# Changing a minibinder against the thioesterase THEM4

The target is a bacterial acyl-coenzyme A thioesterase, THEM4: MDYKFITGDNLEISSPGWSEGTVLQDIYPDSSFVSGVENPQSMKMVPVIRDQKIYAKYIFEKRFEGGPGLVHGGILSTVLDEMMGYATVTHNLWCVTANLEVNYRSPCPVEEEFELSAWVKEIDGKKVYTESIIFSGEEVHVESSGLFINLGQARAQTFFIPDKNYP

The starting design is a 63-residue minibinder: MLRIRVTNNRDGAAREYDLTEVLERSRRHRRFAKRNGLDPDDAEAVLAGLRRAMTGFTIERID

In silico complex, binder last:
Amino acid sequence: MDYKFITGDNLEISSPGWSEGTVLQDIYPDSSFVSGVENPQSMKMVPVIRDQKIYAKYIFEKRFEGGPGLVHGGILSTVLDEMMGYATVTHNLWCVTANLEVNYRSPCPVEEEFELSAWVKEIDGKKVYTESIIFSGEEVHVESSGLFINLGQARAQTFFIPDKNYP
Amino acid sequence: MLRIRVTNNRDGAAREYDLTEVLERSRRHRRFAKRNGLDPDDAEAVLAGLRRAMTGFTIERID
């Protein structure tokens, strides 16, 4: 499957409320396991806006090993869940994951660099459908789809605009 | 002092902030500024940068 075509058809639905090249790491909670800088156990992934989608490059450390030499499938699922979560936040939606489907097409060796991308596919009332991939060059290693439930504006203001660290 | 109003363009909800105070007290906002090439000690520059970056929001100076 050519993943270029997944993202082109619905750009007005999937367009983020953030400009190209913006570094987004700090709009998610500081304690996030995937991107939080204040969590000593965090993967410290750095999502950015690229081509109207959430994008990151990442080298999975050996501590994320599942089977010998390979990134644990659960870790791969965790990063894709957060990447899709970033996509919903950049559309001014603050969501929780209701369903996550992951297809592990090729293994991801530890200590190799991968690229990740995630985007909103469709918004249907409170239901927000997302897609994401982990890839290297032209080879898609992992693909995922998510169903997220929009929690409403009050929650979005809490996570995005100054919070408890700002009296 | 640089006061701003931030409006979420999806639903029109808005909140007011003292941007100078936010940049003095919030490590997240200071890091966001630095990661995006903005001097966190220059609130005017940060305001301009937030307007460019946060296209889904409307950010107005109100002081």

The binder's second helix lies along the target's Thr22 to Ile27, with arginines reaching the acidic Asp26, Asp30 and Glu38. Its third helix and the following loop meet the target's Gly17 to Ser19, while its strands approach His91 and Asn92. All structures and effects described here come from a prediction model, so real binding may differ.

## Arginine 35 to glutamine, asparagine 36 to aspartate

Can the second helix take a more negative charge? Its Arg35 forms a salt bridge with the target's Asp26 and a hydrogen bond with Gln25, while its Asn36 bonds to the backbone of Val23.

Predicted affinity falls sharply, and no reliable pose emerges. Removing a positive charge and adding a negative one probably suits this acidic surface poorly, though the two effects cannot be separated.

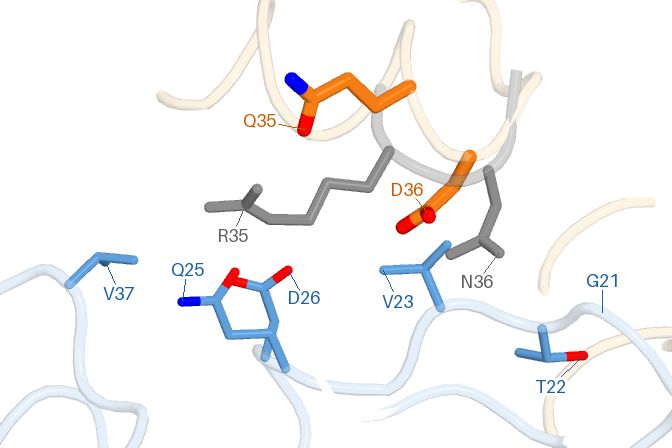
Arginine 35 to glutamine and asparagine 36 to aspartate, overlaid on the earlier pose near the target's Val23, Gln25 and Asp26, with old side chains gray, new ones orange and target residues blue. Throughout, dashed lines are the polar contacts of just the one model drawn; some don't hold up in repeat predictions, and the text doesn't count them.

## Glutamate 21 to valine

Does a residue at the fringe matter? Glu21, in the binder's first helix, only grazes the target's Tyr166.

Predicted affinity rises, and the change is kept. Val21 has no lasting target contact, so the benefit seems indirect. The binder's Tyr17 gains packing and a hydrogen bond with the target's Phe159, although its Val22 leaves Tyr166.

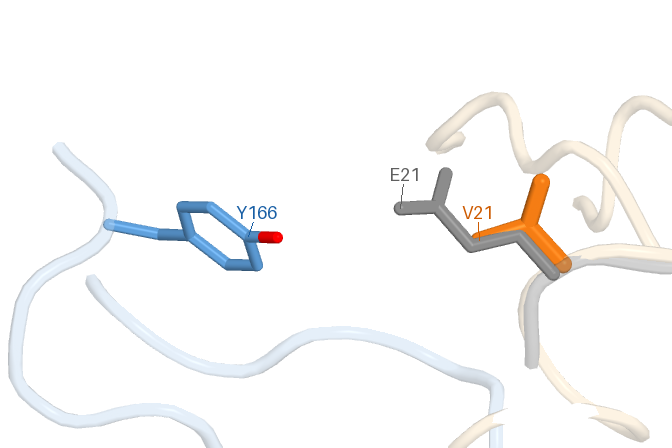
Glutamate 21 to valine, with the target's Tyr166.

## Asparagine 8 to phenylalanine, alanine 53 to isoleucine

What do larger hydrophobic side chains do here? Asn8, in the binder's first strand, hydrogen-bonds to the target's Asn92. Ala53, in the third helix, makes a backbone hydrogen bond with the target's Ser19.

Predicted affinity is higher, and both changes carry forward. Phe8 rests against the target's His91 and Asn92, while Ile53 keeps the backbone bond and adds packing on Trp18 and Thr22. Either or both may help by burying more surface.

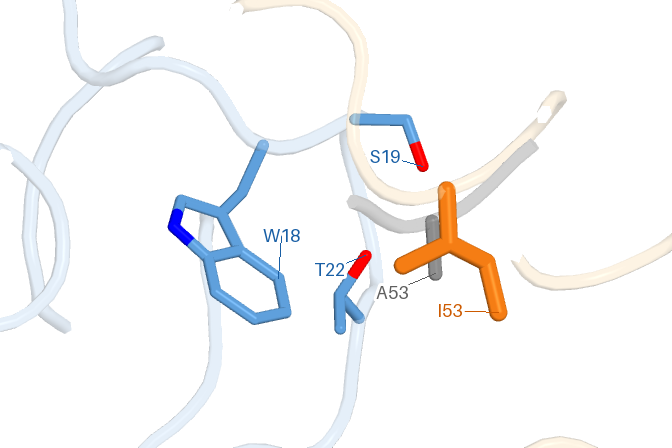
Alanine 53 to isoleucine, with the target's Trp18, Ser19 and Thr22.

## Arginine 28 to tryptophan, histidine 29 to lysine

Can these second-helix neighbors take different chemistry? Arg28 bonds to the target's backbone at Asp26, Ile27, Tyr28 and Ile161, and forms a salt bridge with Asp163. His29 lies against the target's Phe159 and Phe160.

The pair lowers predicted affinity. Trp28 holds only the target's Asp30, and Lys29 merely brushes Asp163. The loss of arginine's bonding network, the lost packing on the phenylalanines, or both could be responsible.

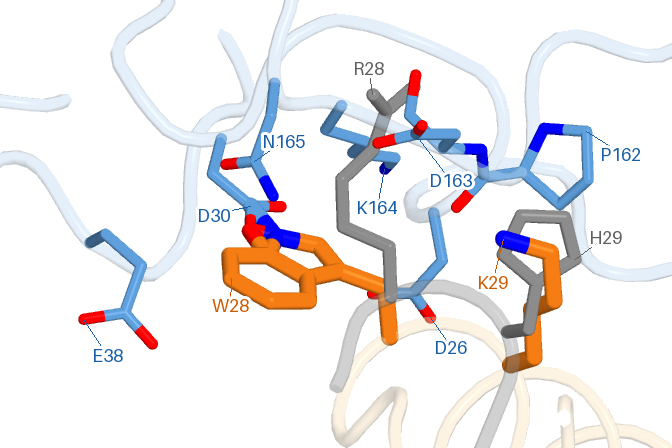
Arginine 28 to tryptophan and histidine 29 to lysine, near the target's Asp26, Asp30 and Asp163.

## Tyrosine 17 to glycine, arginine 25 to histidine

How much rests on these positions? Tyr17, in the binder's second strand, now leans on the target's Gln157. Arg25, in the first helix, has no stable target contact at this stage.

Predicted affinity is much lower. The pose shifts, Gly17 makes only glancing contacts, and His25 finds no partner. Glycine removes the ring and may loosen the strand, but histidine could share the blame.

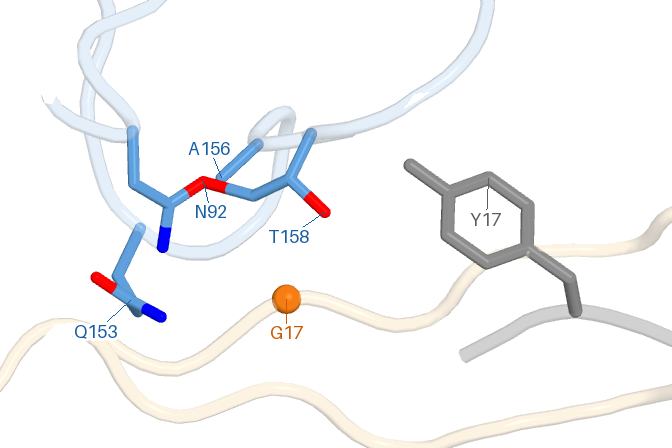
Tyrosine 17 to glycine, with the old binder overlaid on the new pose near the target's Asn92, Gln153 and Thr158.

## Phenylalanine 8 to valine

Will a smaller hydrophobic residue serve? The binder's Phe8 covers the target's His91 and Asn92.

Predicted affinity falls steeply, with no dependable pose. Valine offers neither phenylalanine's broad ring nor the original asparagine's hydrogen bond, which may explain the result.

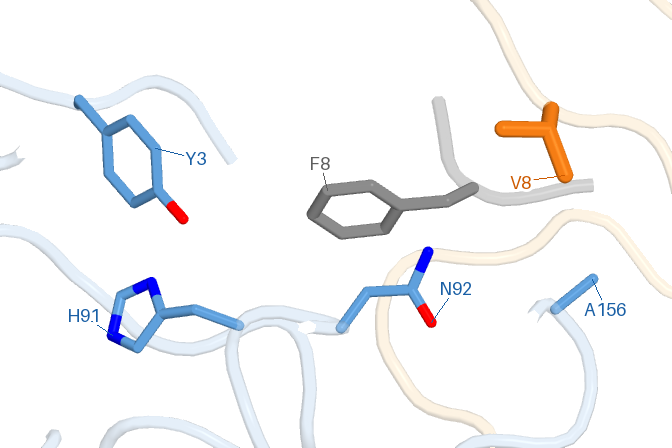
Phenylalanine 8 to valine, overlaid on the earlier pose near the target's His91 and Asn92.

## Arginine 10 to alanine

Does this binder loop need a long side chain? Arg10 lightly touches the target's His91, Leu93 and Ile123.

Predicted affinity is about the same, so the best design so far stands. Ala10 has no persistent target contact, suggesting that arginine adds little here.

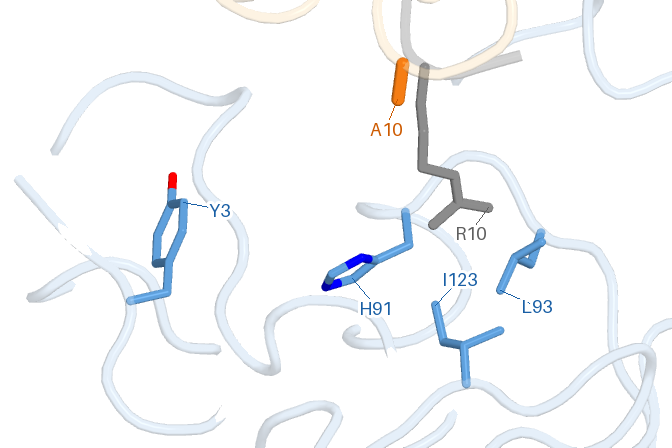
Arginine 10 to alanine, with the target's His91, Leu93 and Ile123.

## Arginine 10 to lysine

What about another positive residue in place of Arg10, with its faint contacts around the target's His91?

Predicted affinity hardly moves, and arginine stays. Lys10 just skims the target's Ile123, again consistent with a peripheral position.

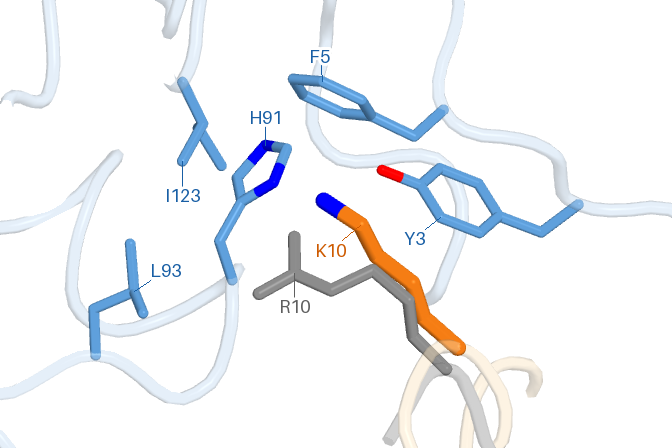
Arginine 10 to lysine, with the target's His91, Leu93 and Ile123.

## Isoleucine 53 to glutamine, methionine 54 to tyrosine

Can the end of the third helix and the adjoining loop be more polar? The binder's Ile53 and Met54 both press on the target's Trp18, with Ile53 also reaching Thr22 and Met54 reaching Phe159.

Predicted affinity is far lower, and the model cannot place the binder with confidence. Glutamine may bury an unpaired polar group, or tyrosine may be too bulky for the space.

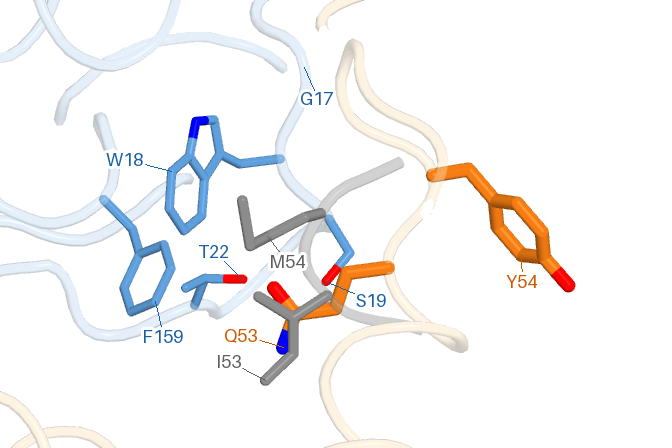
Isoleucine 53 to glutamine and methionine 54 to tyrosine, overlaid on the earlier pose near the target's Trp18, Thr22 and Phe159.

## Arginine 10 to glutamine, tyrosine 17 to aspartate

How do an amide and an acid fare? The binder's Arg10 sits loosely by the target's His91, and its Tyr17 rests on Gln157.

There is a large fall in predicted affinity. In a shifted pose, Gln10 bonds to the backbone of the target's Ser15, while Asp17 scarcely reaches Ala154 and Gln157. Position 10 has been tolerant, so aspartate is the likelier cause, though it is not tested alone.

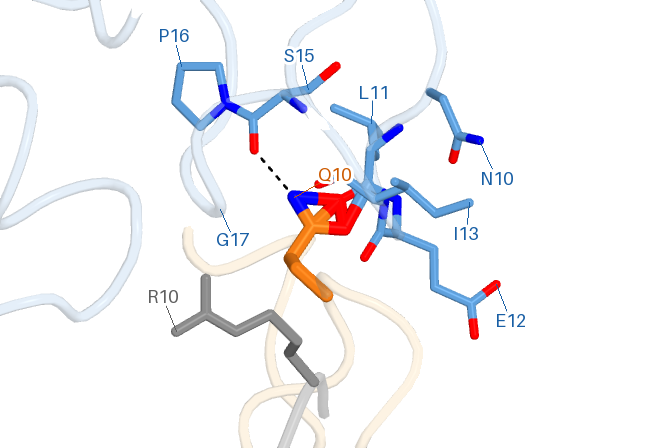
Arginine 10 to glutamine, near the target's Ile13, Ser15 and Pro16.

## Tyrosine 17 to leucine, phenylalanine 57 to lysine

Are these strand positions tied to aromatic rings? Tyr17 contacts the target's Gln157, and Phe57, in the third strand, lies on Trp18 and Asn92.

Predicted affinity falls a long way, and the pose becomes uncertain. Both rings are gone, and lysine may put charge into a mostly nonpolar contact. Their separate costs are unknown.

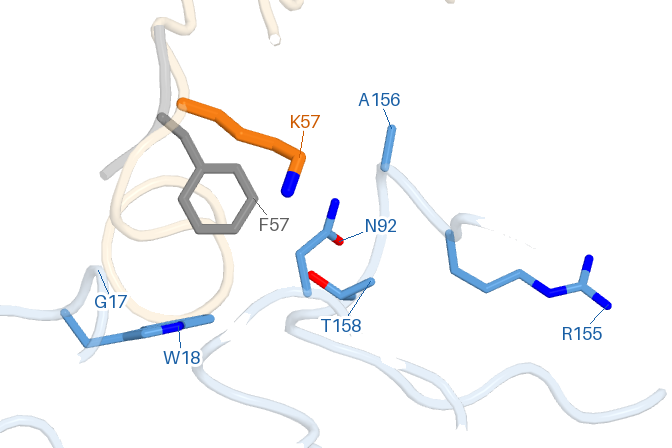
Phenylalanine 57 to lysine, overlaid on the earlier pose near the target's Trp18 and Asn92.

## Histidine 29 to methionine

What happens with a flexible, nonpolar side chain where the binder's His29 meets the target's Phe159 and Phe160?

Predicted affinity rises, making this the best design so far. Met29 keeps both partners, and the pose shifts so that the binder's Val6, Tyr17 and Val22 also close around Phe160. Methionine probably fits this hydrophobic cluster better than polar histidine.

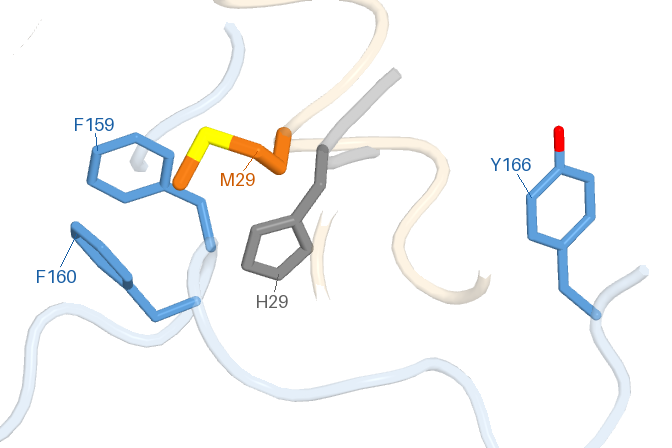
Histidine 29 to methionine, with the target's Phe159, Phe160 and Tyr166.

## Arginine 25 to serine

Can position 25 be short? The binder's Arg25 now lies along the target's Pro162 and Tyr166 and shares a backbone hydrogen bond with Asp163.

Predicted affinity is much lower. Ser25 keeps none of these contacts, the pose moves, and the binder's Tyr17 leaves the target's Phe160. Serine seems too short to support this end of the target.

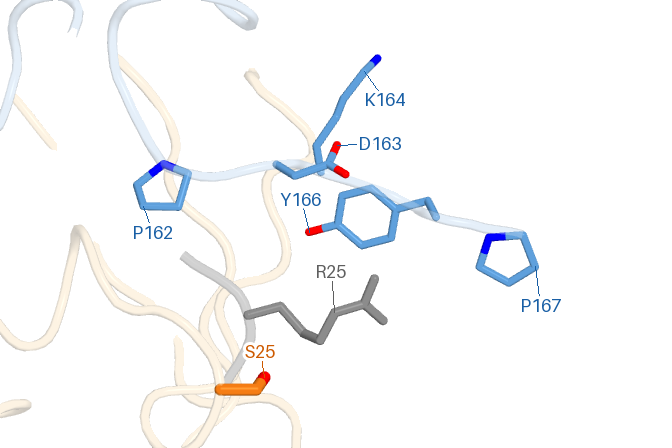
Arginine 25 to serine, with the target's Pro162, Asp163 and Tyr166.

## Arginine 52 to alanine, phenylalanine 57 to leucine

What does trimming these side chains do? Arg52, in the third helix, grazes the target's Ser19, while Phe57 spans Trp18, Asn92 and Gln157.

Predicted affinity falls heavily. Ala52 still brushes Ser19, but Leu57 retains only Asn92, and the binder's Phe8 loses the target's His91. The missing ring is the more plausible cause, although an effect of alanine cannot be excluded.

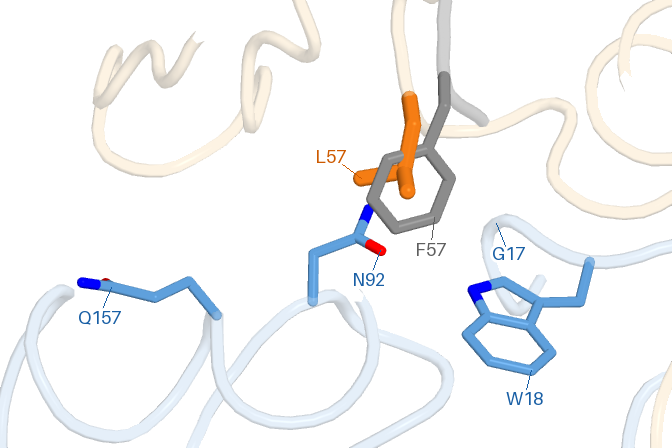
Phenylalanine 57 to leucine, with the target's Trp18, Asn92 and Gln157.

## Leucine 50 to isoleucine, methionine 54 to leucine

Does shape matter among similar hydrophobic residues? Leu50, in the third helix, touches the target's Phe160, and Met54 bridges Trp18 and Phe160.

Predicted affinity is lower. Ile50 stays on Phe160, but Leu54 reaches only Trp18, and the binder's Val6 also loses Phe160. Methionine's length may be what links the two rings, though isoleucine could also disturb the packing.

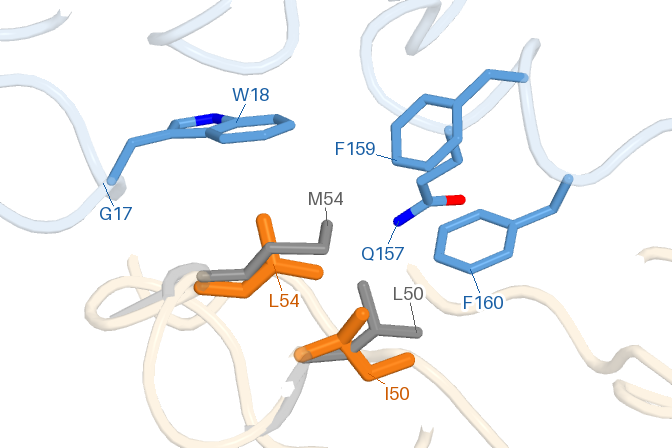
Methionine 54 to leucine and leucine 50 to isoleucine, with the target's Trp18, Phe159 and Phe160.

## Phenylalanine 8 to asparagine

What if the starting residue returns in place of Phe8, which lies on the target's His91 and Asn92?

Predicted affinity falls. Asn8 recovers its hydrogen bond to Asn92 but gives up His91. This lone change shows that phenylalanine contributes in the current design, probably through its wider contact.

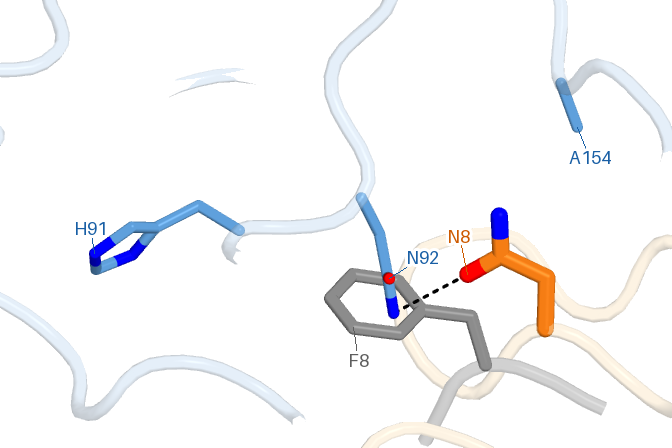
Phenylalanine 8 to asparagine, with the target's His91 and Asn92.

## Arginine 25 to glutamine

Can a neutral side chain replace the binder's Arg25 beside the target's Pro162, Asp163 and Tyr166?

Predicted affinity is essentially unchanged, and arginine is retained. Gln25 loses Tyr166 but preserves the Pro162 packing and the backbone bond to Asp163. Set beside serine, this suggests that reach matters more than charge.

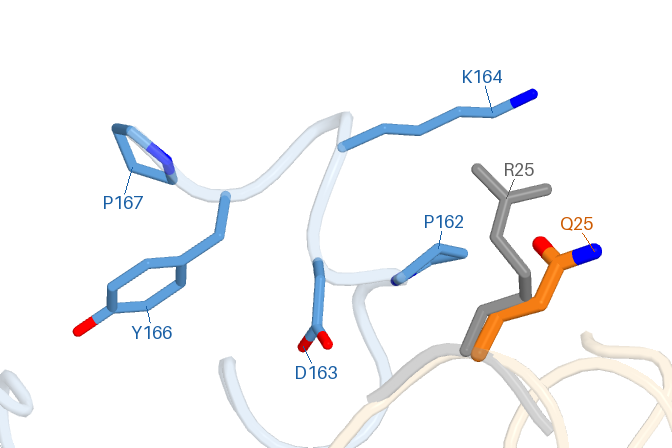
Arginine 25 to glutamine, with the target's Pro162, Asp163 and Tyr166.

## Tyrosine 17 to phenylalanine

Does the hydroxyl count? The ring of the binder's Tyr17 sits against the target's Phe160.

Without the hydroxyl, predicted affinity is lower. Phe17 touches the target's Phe160 and Gln157, while the binder's Ala13 and Arg15 lose Arg155 and Ala156. Tyr17 shows no hydrogen bond to the target in this pose, so the contacts do not fully explain the preference.

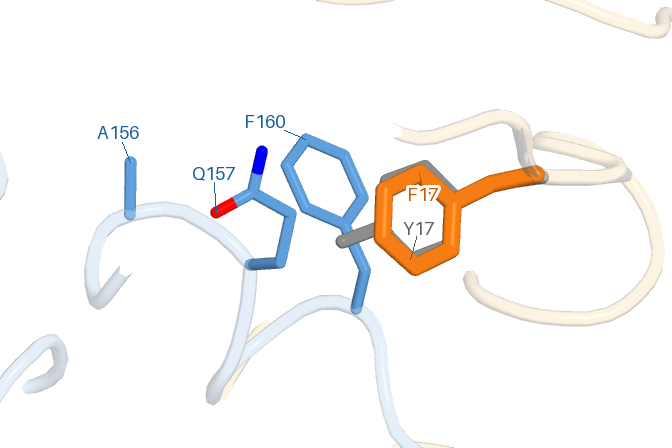
Tyrosine 17 to phenylalanine, with the target's Ala156, Gln157 and Phe160.

## The resulting design

The best design overall carries asparagine 8 to phenylalanine, glutamate 21 to valine, histidine 29 to methionine and alanine 53 to isoleucine. Its predicted affinity is far higher than at the start, and its interface is modelled with confidence.

Its sequence is: MLRIRVTFNRDGAAREYDLTVVLERSRRMRRFAKRNGLDPDDAEAVLAGLRRIMTGFTIERID

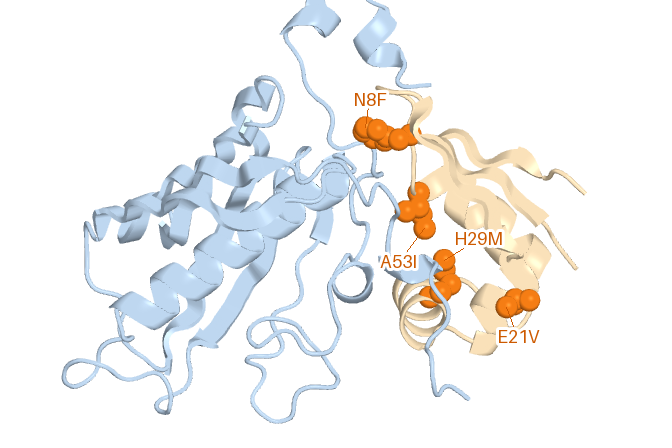
The final complex, with the target pale blue, the binder pale orange and side chains that differ from the start as orange spheres.

## What this target wants from a binder

The predictions favor hydrophobic packing around the target's exposed rings. The binder's Val6, Tyr17, Val22, Met29, Leu50 and Met54 surround Phe160, while its Phe32, Ile53, Met54 and Phe57 cover Trp18. Single changes support methionine at binder position 29, tyrosine at 17 and phenylalanine at 8, over the target's His91 and Asn92. The case for Ile53, Met54 and Phe57 rests on paired changes.

Facing the target's acidic Asp26, Asp30, Glu38 and Asp163, the modelled interface relies on binder arginines 27, 28, 31 and 35, with Asn36 bonding to the target's backbone. Binder position 25 appears to need reach, from arginine or glutamine. Valine is preferred to glutamate at 21, while position 10 accepts alanine or lysine.

The predictions argue against making the second helix more acidic, shrinking the rings at binder positions 8, 17 and 57, shortening 25 to serine, or placing polar side chains against the target's Trp18.